Interviewer: The target is the putative HNH nuclease YajD from Lentilactobacillus: MIMHECSHVGCTELIPFNVRYCEKHKKQKAHEVIQSHKRNDKFWGFYQSQQWRKTRNAYMDGHPWCEECLRNGRHKLATSVDHIKPLKLCDENEQLSFDNLQSLCPSCHNYKTRQEQKSYINK

The starting minibinder is: QLRELVERFADKFGSRHADDKEVRRLVEQLRRANRRGRKKRAKALVFRLARVLIRNGNVSPEEVQEAVTEVMEAFERQ

Folding the sequences together gives this model.
Amino acid sequence: MIMHECSHVGCTELIPFNVRYCEKHKKQKAHEVIQSHKRNDKFWGFYQSQQWRKTRNAYMDGHPWCEECLRNGRHKLATSVDHIKPLKLCDENEQLSFDNLQSLCPSCHNYKTRQEQKSYINK
Amino acid sequence: QLRELVERFADKFGSRHADDKEVRRLVEQLRRANRRGRKKRAKALVFRLARVLIRNGNVSPEEVQEAVTEVMEAFERQ
């Protein structure tokens, strides 16, 4: 039987190759997913919605360059669309408004996400 | 000149990623728009194809960025 380590960071439990997590971490992962959905339920559905996907695609078709890079005189391909005002702070009219969207390249998206986590989580 | 650059862009990624249905569909749409002289649509399709190539992990973001930059400079000269 071919065995490998559990995929959880730092775990050394040997399990069959076709299994991703040991029993302990399988239970832990399922619990984390349930808690995540409970915390973010009203926004998780929004980002999965067809309405958001259509809006995001329409915005990116008109804004293909990372807007942060453009402000710095550079053309870099955007790959994501972020809310300027975070979704949890938006009213109904702001959630899909182009005025509240910006297109970002991977680097700028990652930087903004890290800065927002520092700001909002540490309130 | 623009048409030739767009066709080379489509050929470069179309032949290398022919097993990806979404890439195949976008490449065909891009070639059609290009042949018909639909510049605005062709431009949009170049960007959409580029995003799919990066998202699917088919091509490094750097390689896609280089190819897109070359084609987009030609679009801007129009």

All structures and binding effects here, however plausible, are computed rather than measured.

How does the variant with F47L and A50K, in binder helix 3, fare against the start?

Designer: It is predicted to fare worse. An aromatic ring gives way to leucine and a methyl to a long, charged chain, but neither design docks reliably, so contacts offer no explanation.

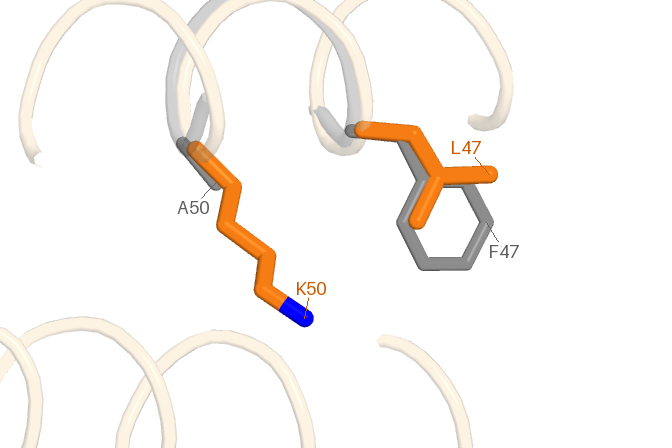
F47L and A50K, with the old binder overlaid on the new pose: old side chains are gray, new ones orange, and target residues blue, though none is near enough here. These views use one predicted model apiece and draw its polar contacts as dashes; some don't hold up in repeat predictions, and the text doesn't count them.

Interviewer: Any binding penalty from F47D with Q65M, in helix 4?

Designer: Yes, a predicted penalty. The binder still has no settled position, leaving the cause unclear. The start remains the incumbent.

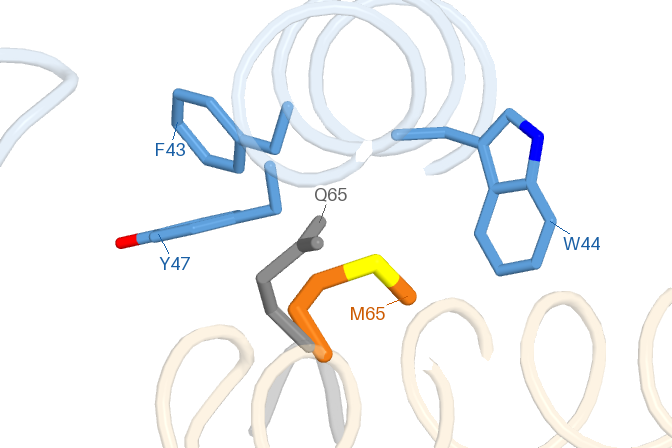
Q65M, old binder overlaid on the new pose, with target Phe43, Trp44 and Tyr47.

Interviewer: Are A50G and T69L bad news for binding?

Designer: No, the prediction is very good news, and both are kept. A definite pose emerges, with Leu69 in helix 4 against target Trp65 and Gly50 grazing target Leu77. Leucine plausibly suits the indole ring better than polar threonine, though either change could be responsible.

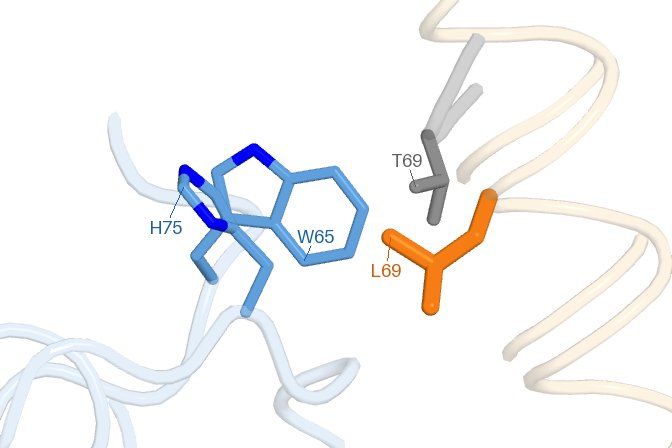
T69L with target Trp65 and His75.

Interviewer: Are F47Y and M72E likely to hurt the interaction?

Designer: No, they should help, making this the incumbent. Phe47 touches target Pro64, Trp65 and Leu77; Tyr47 keeps only Pro64. In helix 4, Glu72 lies against target Trp65 as methionine does, but adds a hydrogen bond, presumably to the indole NH. That may explain the gain, although neighboring contacts also shift.

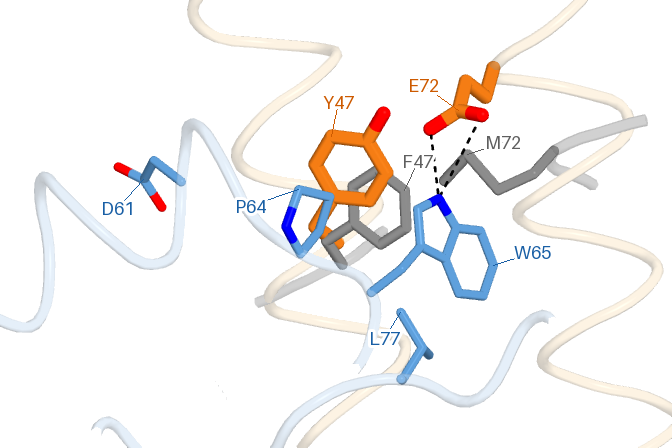
F47Y and M72E with target Asp61, Pro64, Trp65 and Leu77.

Interviewer: Might the variant with R51L and Q65I bind more poorly?

Designer: Yes, poorer binding is expected. In helix 3, Leu51 trades arginine's contacts with target Met60 and Ala78 for Leu77. Ile65 lacks glutamine's hydrogen bond to the target's Leu77 backbone, and binder Ile54 and Val68 lose that leucine too. Polar groups seem useful at one or both changed positions.

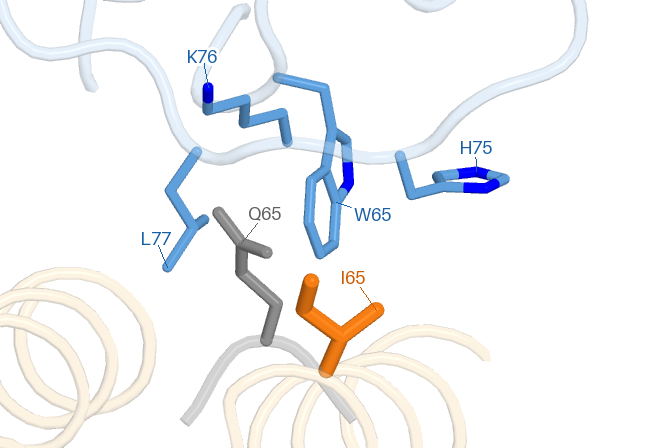
Q65I with target Trp65, His75, Lys76 and Leu77.

Interviewer: How do Y47S and L69T fare against the incumbent?

Designer: Far worse, by prediction. Tyr47 rests on target Pro64, and Leu69 on target Trp65 and His75. With small polar replacements no reliable pose remains, suggesting that too much hydrophobic surface is gone.

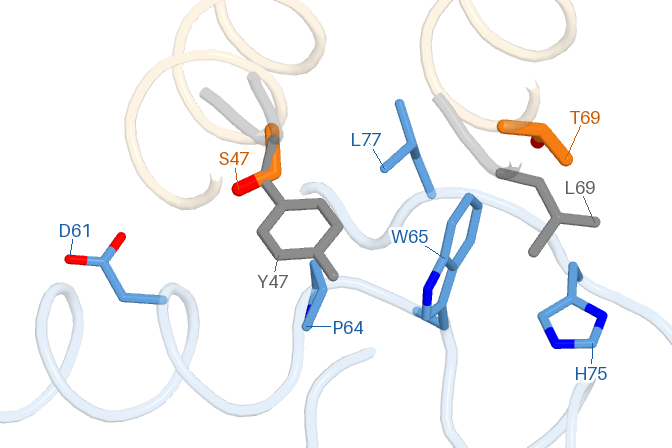
Y47S and L69T with target Asp61, Pro64, Trp65, His75 and Leu77.

Interviewer: Any penalty from A44L and Q65N?

Designer: None; it's a predicted bonus, and both carry forward. Leu44, in helix 3, touches target Asp61 as alanine does. The shorter Asn65 gives up packing against target Trp65 and Leu77, but keeps the Lys76 contact and the Leu77 backbone bond. Binder Tyr47 now reaches target Trp65, and binder Arg51 target Thr79, so helix 3 may sit more snugly.

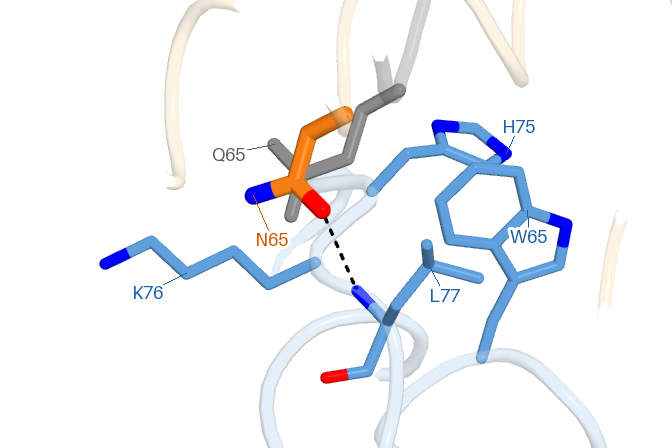
Q65N with target Trp65, His75, Lys76 and Leu77.

Interviewer: Are Y47F and V68A bad news?

Designer: Neither good nor bad, as modelled, so the incumbent stays. Phe47 keeps target Pro64 and Trp65 and adds Leu77. In helix 4, Ala68 only brushes target Trp65 and Leu77, where valine packs. The effects could be small or could cancel.

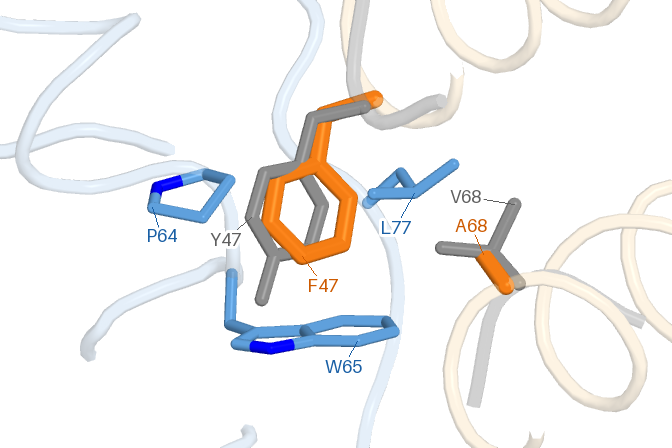
Y47F and V68A with target Pro64, Trp65 and Leu77.

Interviewer: Is Y47F with P61E likely to hurt?

Designer: No, predicted binding stays about the same, and neither is adopted. Either ring covers target Pro64 and Trp65, so the hydroxyl looks dispensable. Glu61, early in helix 4, merely skims target Lys76, Cys105 and Pro106, whereas proline makes no lasting contact.

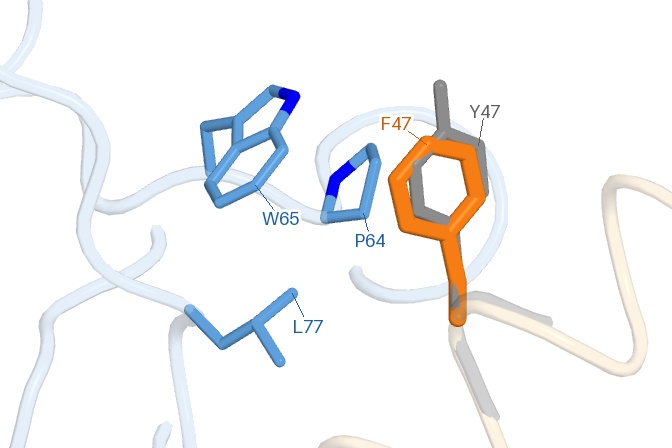
Y47F with target Pro64, Trp65 and Leu77.

Interviewer: Might L44M with R48M bind more poorly?

Designer: Yes, weaker binding is expected. Met44 still touches target Asp61, but Met48, a helical turn along, loses arginine's salt bridge to it, and binder Arg51 loses its bridge too. That carboxylate probably needs positive partners.

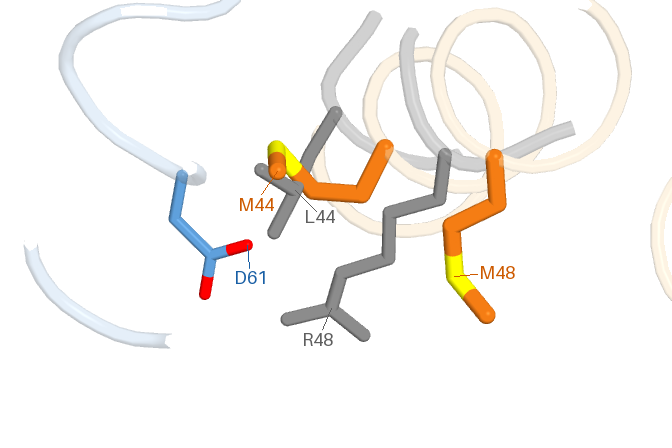
L44M and R48M with target Asp61.

Interviewer: How do L44R and Y47M fare?

Designer: Worse, in the prediction. Met47 retains target Pro64 but loses Trp65, which a flat ring may cover better. Arg44 touches target Asp61 as leucine does, forming no salt bridge, while binder Arg51's bridge disappears. Extra positive charge nearby seems no substitute for a well-placed pair.

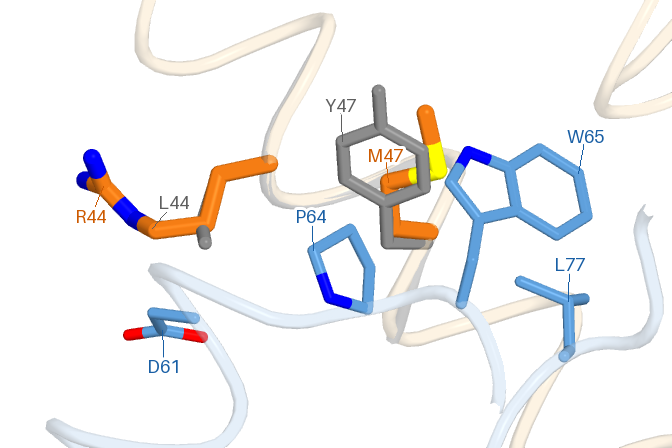
Y47M and L44R, old binder overlaid on the new pose, with target Asp61, Pro64, Trp65 and Leu77.

Interviewer: Any penalty from V64F and L69M, both in helix 4?

Designer: Yes, a large predicted one. Phe64 presses on target Leu77, which valine hardly reaches, but Met69 loses leucine's hold on target Trp65 and His75. Despite some new contacts elsewhere, binder Glu72's hydrogen bond to target Trp65 also goes, as does packing by binder Asn65 and Val68. The bulky ring may displace the helix, or flexible methionine may anchor it poorly.

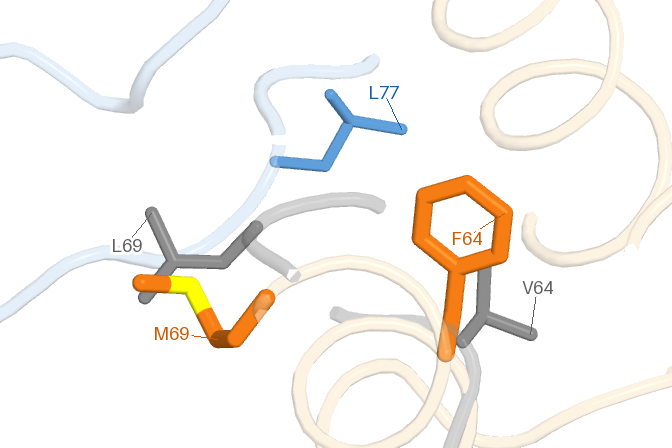
L69M and V64F, old binder overlaid on the new pose, with target Leu77.

Interviewer: Are S60P and V68A bad news?

Designer: No, they are computed to be about neutral, and the incumbent stands. Binder position 60, in a loop, has no consistent target contact either way. Ala68 keeps target Trp65 but loses Leu77, again suggesting that valine's extra bulk matters little.

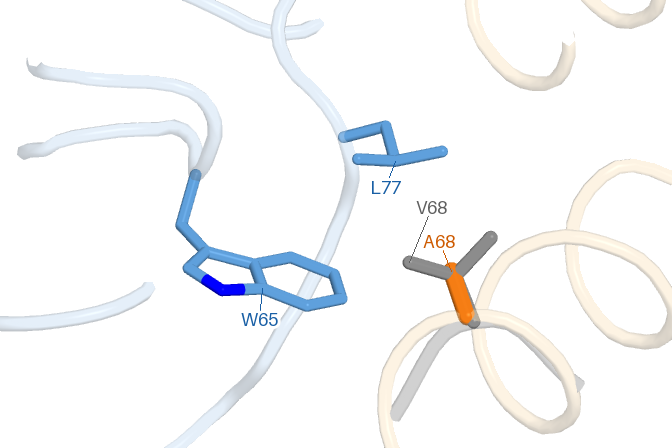
V68A with target Trp65 and Leu77.

Interviewer: Are L44Y and L69A likely to hurt?

Designer: Yes, they are expected to. Tyr44 preserves the contact with target Asp61. Ala69 still meets target Trp65 but not His75, and binder Arg51 leaves target Thr79. Alanine may be too short to span both rings.

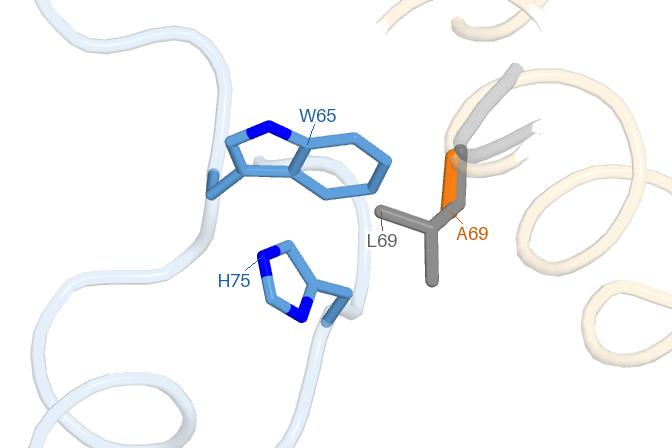
L69A with target Trp65 and His75.

Interviewer: Might N65W with V68I bind more poorly?

Designer: Yes, much poorer binding is expected. The binder's new tryptophan touches target Trp65, Lys76 and Leu77, but forfeits asparagine's backbone hydrogen bond. Ile68 keeps valine's partners, while binder Arg51 loses target Thr79. Crowding and the missing bond are both plausible causes.

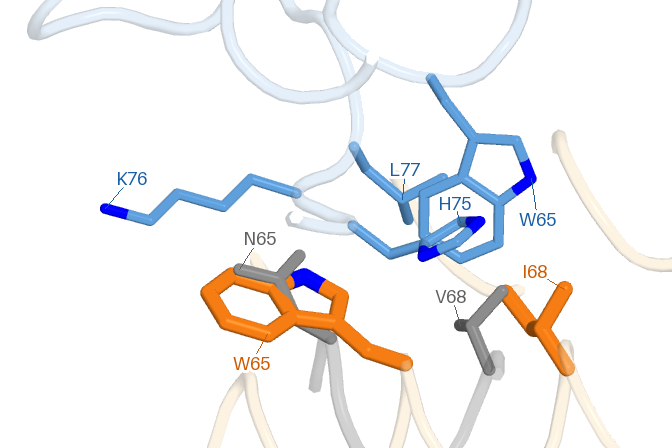
N65W and V68I with target Trp65, His75, Lys76 and Leu77.

Interviewer: How do L44N and N65S fare?

Designer: They are predicted to fare worse. Ser65 retains asparagine's contacts, backbone bond included, but Asn44 scarcely reaches target Asp61. Binder Arg48 loses its bridge there, and binder Arg51 swaps target Thr79 for Leu77. A new salt bridge from binder Glu62 to target Lys76 apparently cannot compensate.

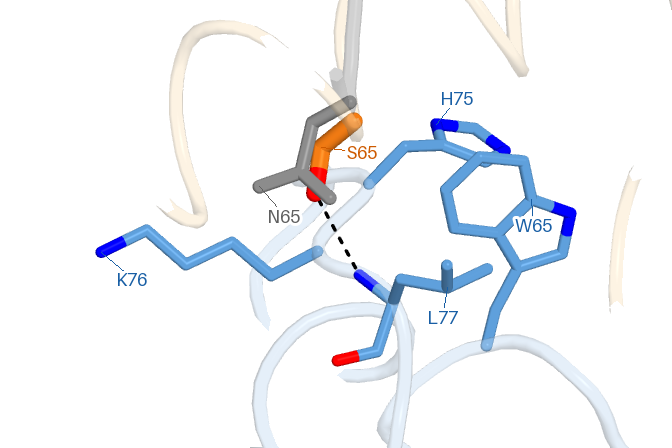
N65S with target Trp65, His75, Lys76 and Leu77.

Interviewer: Which design is best overall?

Designer: The incumbent carrying A44L, F47Y, A50G, Q65N, T69L and M72E, which has a confidently modelled interface and is predicted to bind far better than the start: QLRELVERFADKFGSRHADDKEVRRLVEQLRRANRRGRKKRAKLLVYRLGRVLIRNGNVSPEEVNEAVLEVEEAFERQ

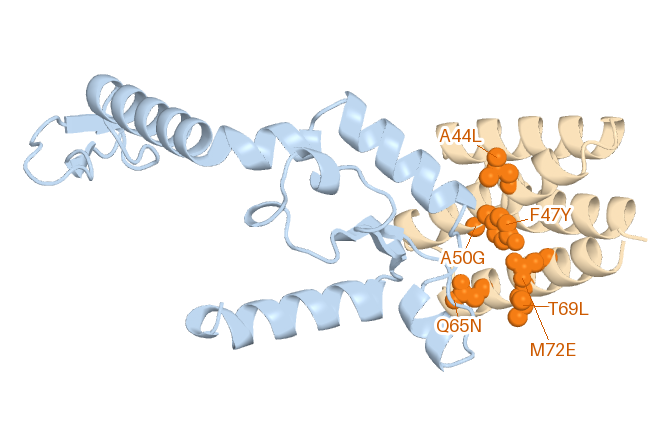
The final complex, target pale blue and binder pale orange, with side chains that differ from the start as orange spheres.

Interviewer: What does this target want from a binder?

Designer: The predictions favor two helices covering the target's loop residues Pro64, Trp65, His75 and Leu77, supported by specific polar contacts. Because the changes come in pairs, individual preferences are inferences.

On binder helix 3, they favor leucine at 44, tyrosine or phenylalanine at 47, and arginines at 48 and 51 to pair with target Asp61. Glycine fits at 50, while Ile54 and Arg55 rest against target Thr79.

On helix 4, they favor leucine at 69 across target Trp65 and His75, glutamate at 72 hydrogen-bonded to that tryptophan, and asparagine at 65 bonded to the target's Leu77 backbone. Binder position 68 appears to accept valine or alanine, and 60 and 61 seem tolerant.

They argue against removing the ring at 47, replacing Leu69 or the arginines at 48 and 51, and putting bulky hydrophobic residues at 64 or 65, even where these add contacts.